An aspartate on a target loop stands out at this site, because two arginines and a tyrosine of the starting binder all converge on it. The target is a DUF3293 domain-containing protein from Gammaproteobacteria, and its partner is a 68-residue minibinder.

Target sequence: MIKIDASLWLAYQSVKFAFEKPVNWPFYCIITAWNPESIRLSDDENCVNNQRLQQCLIDYDWVKVRVGDAHFHWFEESFAVVMPLSEARKLAQRFAQNAIYFVQDGDLYLCSCVDESELHLGPMGKQ

Starting binder: SRIRYPGNSHAANMAIAREVIATGSRAELEELFAEMKPYRRALAQQRPTQDEYRQAADALRRVRERLQ

The two are predicted to dock like this:
């Protein structure tokens, strides 16, 4: 059975978000193509992966966002995109991602890409 | 200007989009694309259901594919 490493799942629960510009959408997902399979790649490789993901977003509304630890010593360049959760999960799976975020009416959820697990993390912006 | 916001319901706009995608000339498709992009953007701000937003995004994709 495929499952997410427990320490990664815990780390995913305490991320911070730095949006390139404010968003006020009633729902959106946060997805990335950085570090497929949670294997650290070079910045150049991750940039190429994110360019490929960005091409998949051409018909959606999106904004760039950094997702990382409290001081952004570790972070992944990501996209906040207005997209149904089921579609965003499938898209993230194509880029070998373990989890994505979903925001609805100001509430943040951590959503597994390897099963149907979903964890409510509280109000967006309190992380 | 066949796509109207707020003049038409979402369902009416999607019916128009489906018709133009199915039978439209290139000029009609170009006009639809120009109208649908701001419509999708406005819809994203107006508390759509996920399905309502998906329909607008799908219409944009289909118009873009017809124009390529």
């Amino acid at each position: 059975m495929i499952k997410i490493d427990a320490s990664l799942w815990l780390a995913y629960q305490s991320v911070k978000f730095a949006f390139e510009k404010p968003v006020n959408w009633p729902f959106y997902c946060i997805i990335t193509a950085w570090n497929p399979e949670s294997i650290r790649l070079s910045d150049d490789e991750n940039c190429v992966n994110n360019q490929r993901l960005q091409q998949c977003l051409i018909d959606y509304d999106w904004v760039k966002v950094r997702v990382g630890d409290a001081h952004f010593h570790w972070f992944e360049e990501s996209f906040a995109v207005v997209m149904p959760l089921s579609e965003a999960r499938k898209l993230a799976q194509r880029f070998a991602q373990n989890a994505i975020y979903f925001v609805q009416d100001g509430d943040l959820y951590l959503c597994s890409c390897v099963d149907e697990s979903e964890l409510h993390l509280g109000p967006m912006g309190k992380q | 200007s066949r796509i109207r916001y707020p003049g038409n319901s979402h369902a009416a706009n999607m019916a128009i989009a489906r018709e133009v995608i199915a039978t439209g000339s290139r000029a009609e498709l170009e006009e639809l694309f120009a109208e649908m992009k701001p419509y999708r953007r406005a819809l994203a701000q107006q508390r759509p259901t996920q399905d309502e937003y998906r329909q607008a995004a799908d219409a944009l994709r289909r118009v873009r594919e017809r124009l390529q």

The structures here are computed, and every effect on binding comes from a calculated assessment of the interface rather than an experiment.

That aspartate is target D61, which follows I58, D59 and Y60. From binder helix 2, R40 and R41 form salt bridges with it, while A44 rests against target V82. From helix 3, Y53 hydrogen-bonds to it, and R54 and R64 pair with target E87 and D59, respectively. Each variant is compared with the incumbent, meaning the best design so far, and mutated positions always belong to the binder.

With R to A at position 40, predicted binding is much weaker. Besides pairing with target D61, the arginine hydrogen-bonds to the backbone of D59 and lies against D59 and Y60. Alanine has neither the reach nor the charge for this, and the model cannot place the variant reliably.

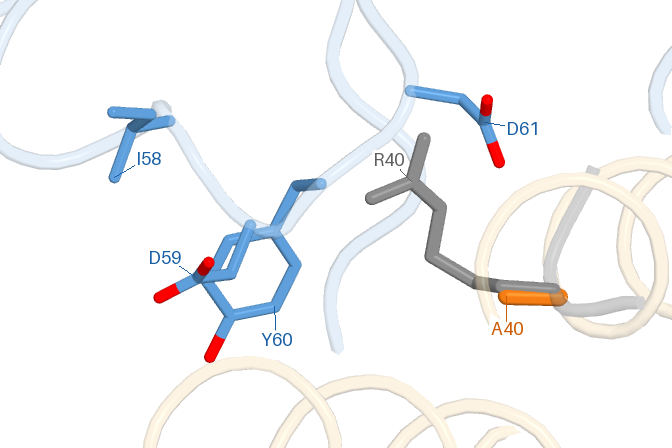
R to A at position 40, overlaid on the earlier pose, with the old side chain gray, the new one orange and target I58, D59, Y60 and D61 blue. Throughout, dashed lines are the polar contacts of just the one model drawn; the text counts only contacts that most of the models share.

R to Y at position 40 also comes out far behind in the prediction, with no dependable binding mode. Tyrosine is large and can donate a hydrogen bond, but it is neutral and rigid, so bulk alone apparently cannot replace arginine beside two target aspartates.

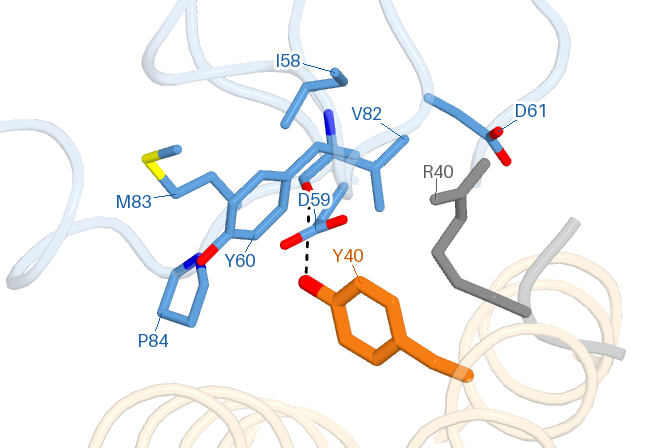
R to Y at position 40, with target I58 through D61 and V82 through P84.

The mutation R to H at position 64 is predicted to impair binding severely. The arginine leans on target I58 and forms a salt bridge with D59. Histidine, shorter and mostly uncharged, probably cannot maintain that pairing, though the variant's placement is too uncertain to tell.

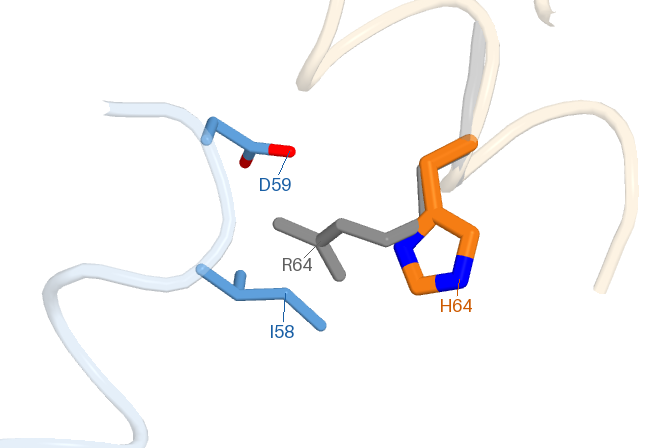
R to H at position 64, overlaid on the earlier pose beside target I58 and D59.

For Y to T at position 53, the predicted effect is negative. The tyrosine nestles among target F27, Y60 and V82 and hydrogen-bonds to both the backbone and side chain of D61. No trustworthy complex emerges with threonine, whose hydroxyl likely sits too close to the helix to do the same work.

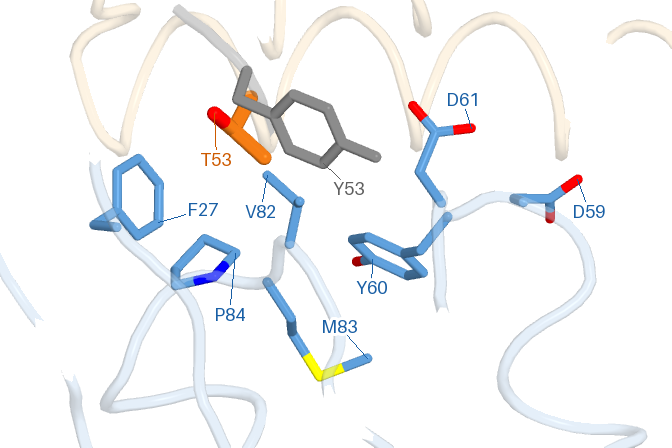
Y to T at position 53, with target residues including F27, Y60, D61 and V82.

A variant with Y to N at position 53 is far less likely to bind, by the model, and its docking is likewise unresolved. Asparagine can make hydrogen bonds but has no ring, which suggests that polarity is insufficient in this partly hydrophobic spot.

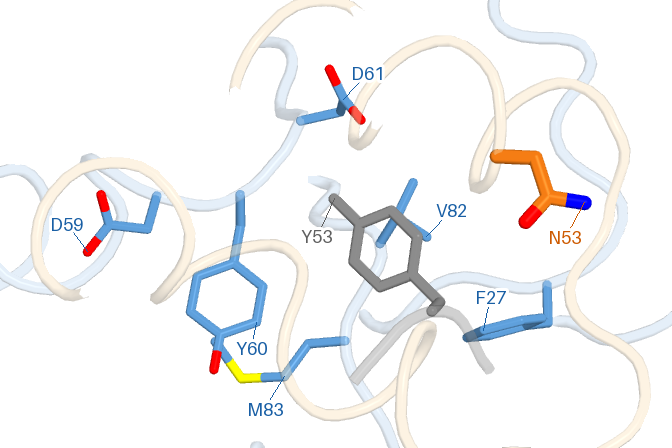
Y to N at position 53, overlaid on the earlier pose near target F27, Y60, D61 and V82.

Y to M at position 5 makes predicted binding stronger, and this variant becomes the incumbent. Neither residue keeps a steady contact with the target from this binder loop, so the contacts do not explain the gain.

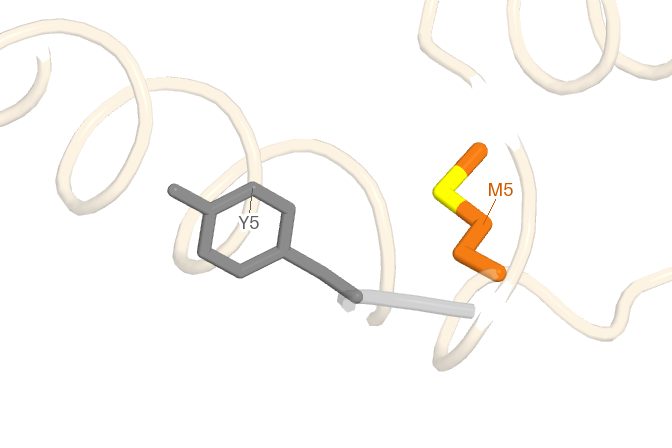
Y to M at position 5, with the old binder overlaid on the new pose and no target residue near enough to draw.

Changing A to I at position 44 weakens predicted binding. Alanine touches only target V82, whereas isoleucine also reaches W25, P26 and D61. However, binder Y53 loses both of its hydrogen bonds to D61. The extra bulk seems to gain packing at the expense of a more valuable polar arrangement.

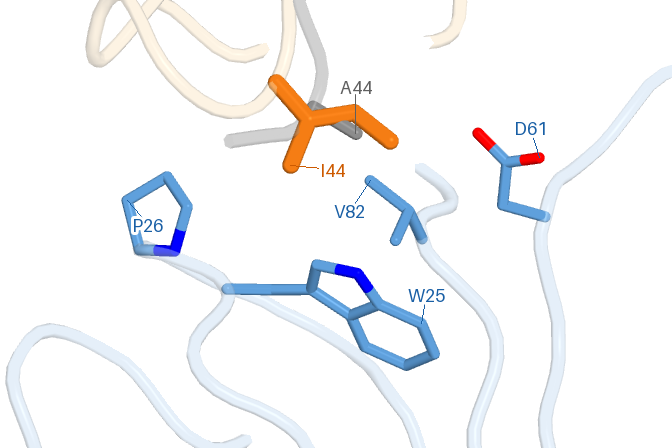
A to I at position 44, among target W25, P26, D61 and V82.

R to K at position 40 is predicted to impair binding. Lysine keeps the salt bridge with target D61 but gives up the backbone hydrogen bond to D59 and the packing against D59 and Y60. The setback is smaller than with alanine or tyrosine, suggesting that charge does part of the job and arginine's flat guanidinium group adds to it.

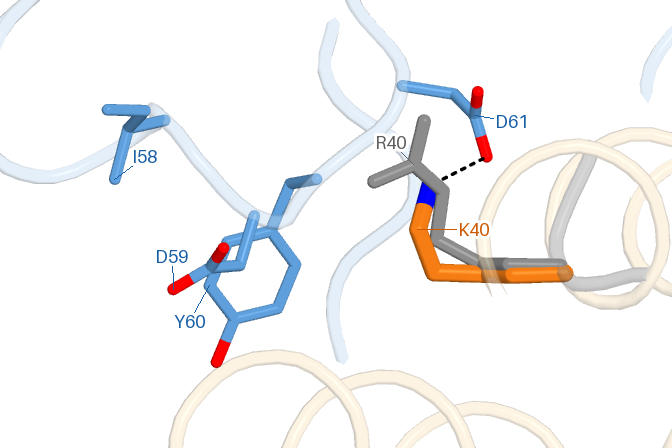
R to K at position 40, beside target I58 through D61.

R to A at position 40, now in the binder carrying M5, again has a strongly negative predicted effect. Without the arginine's contacts to target D59, Y60 and D61, the model finds no convincing arrangement, so M5 does not appear to compensate.

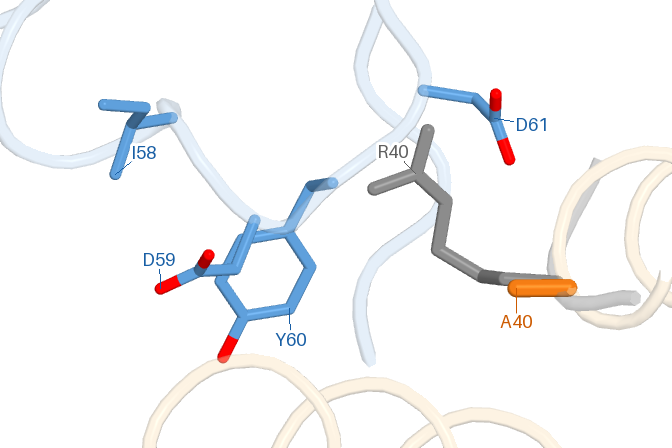
R to A at position 40, overlaid on the earlier pose next to target I58 through D61.

Predicted binding is much weaker with R to T at position 40. The short, neutral threonine makes no lasting target contact, and the damage spreads. Binder A44 leaves target V82, binder Q45 loses its hydrogen bond to target N24, and binder Y53 loses the one to the target D61 side chain. R40 may therefore help hold its neighbors in place.

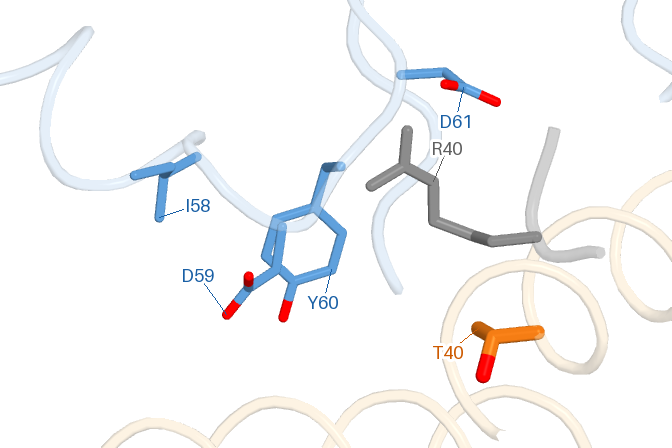
R to T at position 40, with target I58, D59, Y60 and D61.

Q to I at position 46 comes out far behind in the prediction. Neither side chain consistently touches the target, so the contacts offer no explanation. A hydrophobic, beta-branched residue might suit the loop between helices 2 and 3 poorly, but that is conjecture.

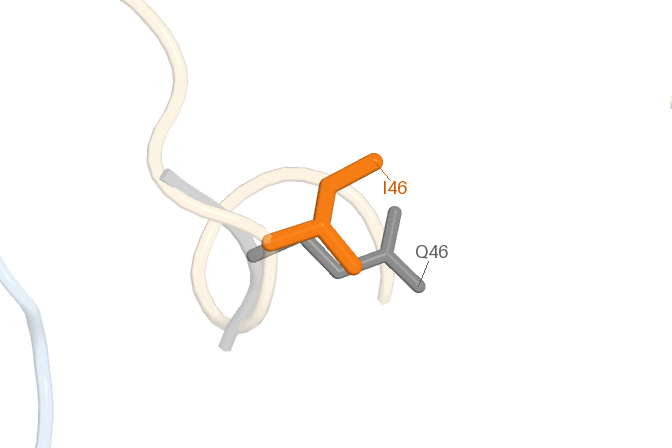
Q to I at position 46, with no target residue close enough to show.

By the model, R to W at position 64 leaves the design much less likely to bind. Tryptophan could in principle cover target I58, but it cannot form the salt bridge with D59, and no reliable complex results. Taken with histidine, this points to a need for positive charge on a flexible chain.

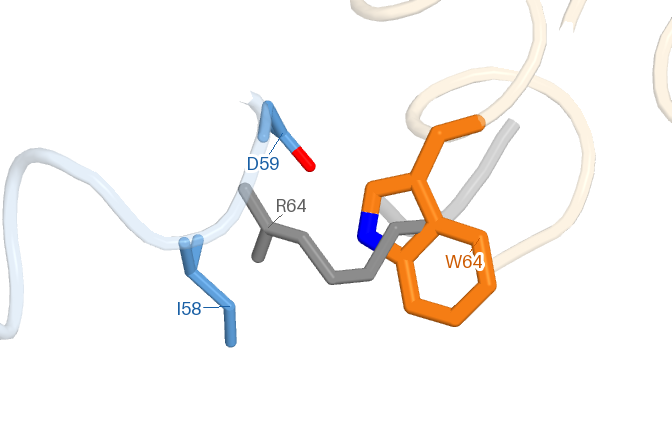
R to W at position 64, near target I58 and D59.

R to T at position 41 is predicted to improve binding greatly, and T41 joins M5 in the incumbent. Although R41 pairs with target D61 in the starting design, it only grazes that residue in the M5 binder. Threonine both hydrogen-bonds to D61 and sits snugly against it, so a compact donor plausibly fits better beside an aspartate already paired with R40. A close approach between the negative charges of binder D58 and target E87 also disappears, which may contribute.

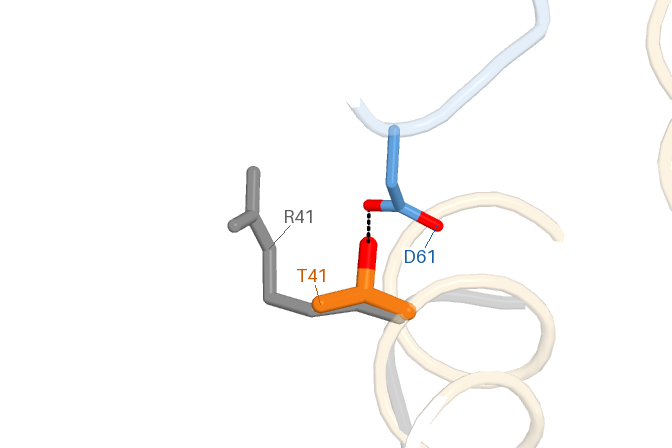
R to T at position 41, beside target D61.

The predicted effect of A to V at position 44 is strongly negative. Valine keeps the contact with target V82 and adds W25, but binder T41 no longer packs against target D61, and binder R47 loses the contact it has with target P26 in the incumbent. As with isoleucine, a larger, branched side chain appears to unsettle nearby interactions.

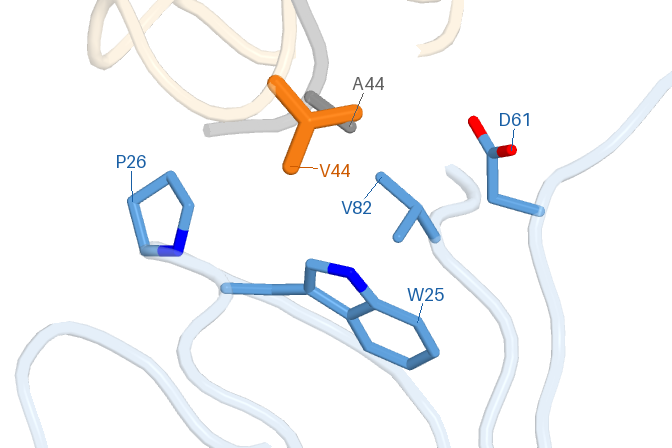
A to V at position 44, with target W25, P26, D61 and V82.

R to G at position 54 comes out ahead in the prediction and is carried forward. In the preceding incumbent, the arginine lies against target P84 and E87 without its original salt bridge, and glycine only brushes them. Since glycine usually destabilizes helices and adds no contact here, the reason is unclear. Removing a bulky, unpaired side chain may let helix 3 settle more comfortably.

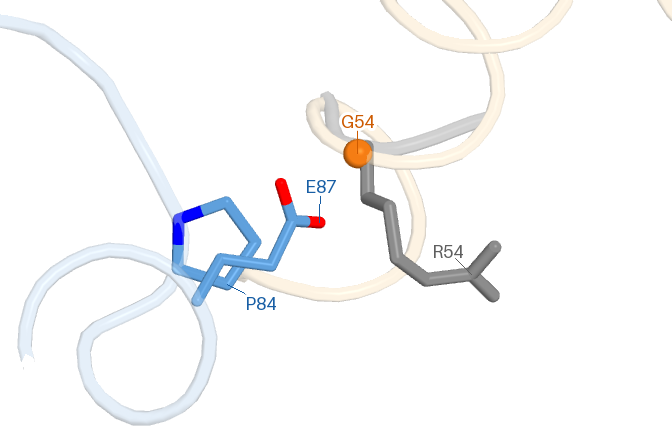
R to G at position 54, near target P84 and E87.

With Y to A at position 53, predicted binding is far weaker. The mutation removes the ring that contacts target Y60 and V82, along with both hydrogen bonds to D61, and the binder's placement becomes uncertain. This agrees with threonine and asparagine in suggesting that short side chains cannot span the site.

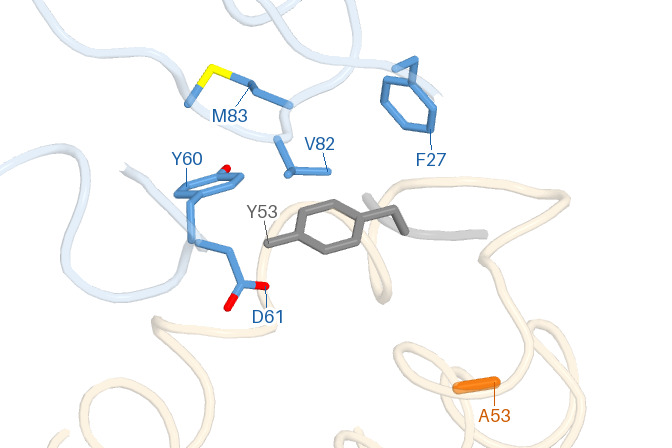
Y to A at position 53, overlaid on the earlier pose among target F27, Y60, D61, V82 and M83.

The best design overall combines Y to M at position 5, R to T at position 41 and R to G at position 54. Its predicted binding is much stronger than that of the starting binder, and its interface is modelled with confidence.

Final binder: SRIRMPGNSHAANMAIAREVIATGSRAELEELFAEMKPYRTALAQQRPTQDEYGQAADALRRVRERLQ

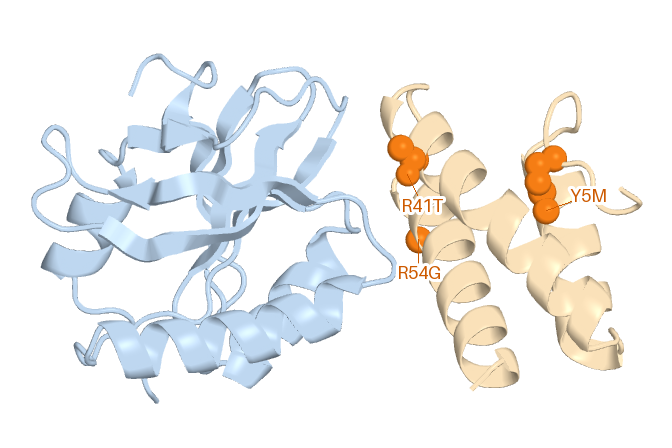
The whole final complex, with the target pale blue, the binder pale orange and the side chains that differ from the start as orange spheres.

For this target, the predictions favor a binder that surrounds the loop formed by D59, Y60 and D61. That means arginine at position 40 for charge, packing and a backbone hydrogen bond, a compact donor such as threonine at 41, tyrosine at 53 to join hydrophobic packing with hydrogen bonds, and arginine at 64 to pair with target D59.

Other contacts in the final model are not tested by mutation. Binder Q45 hydrogen-bonds to target N24, binder R47 pairs with target D105, and binder Q50 fits against target F27, P84 and F102 while bonding to the L85 backbone. Binder A57 touches target Y60, and binder L60 and R61 lie against target D59.

The model also prefers alanine at 44 and, for less evident reasons, methionine at 5, glutamine at 46 and glycine at 54. It disfavors neutral replacements at 40 and 64, short side chains at 53, isoleucine at 46, and branched bulk at 44, where added packing comes with the loss of neighboring contacts to target D61.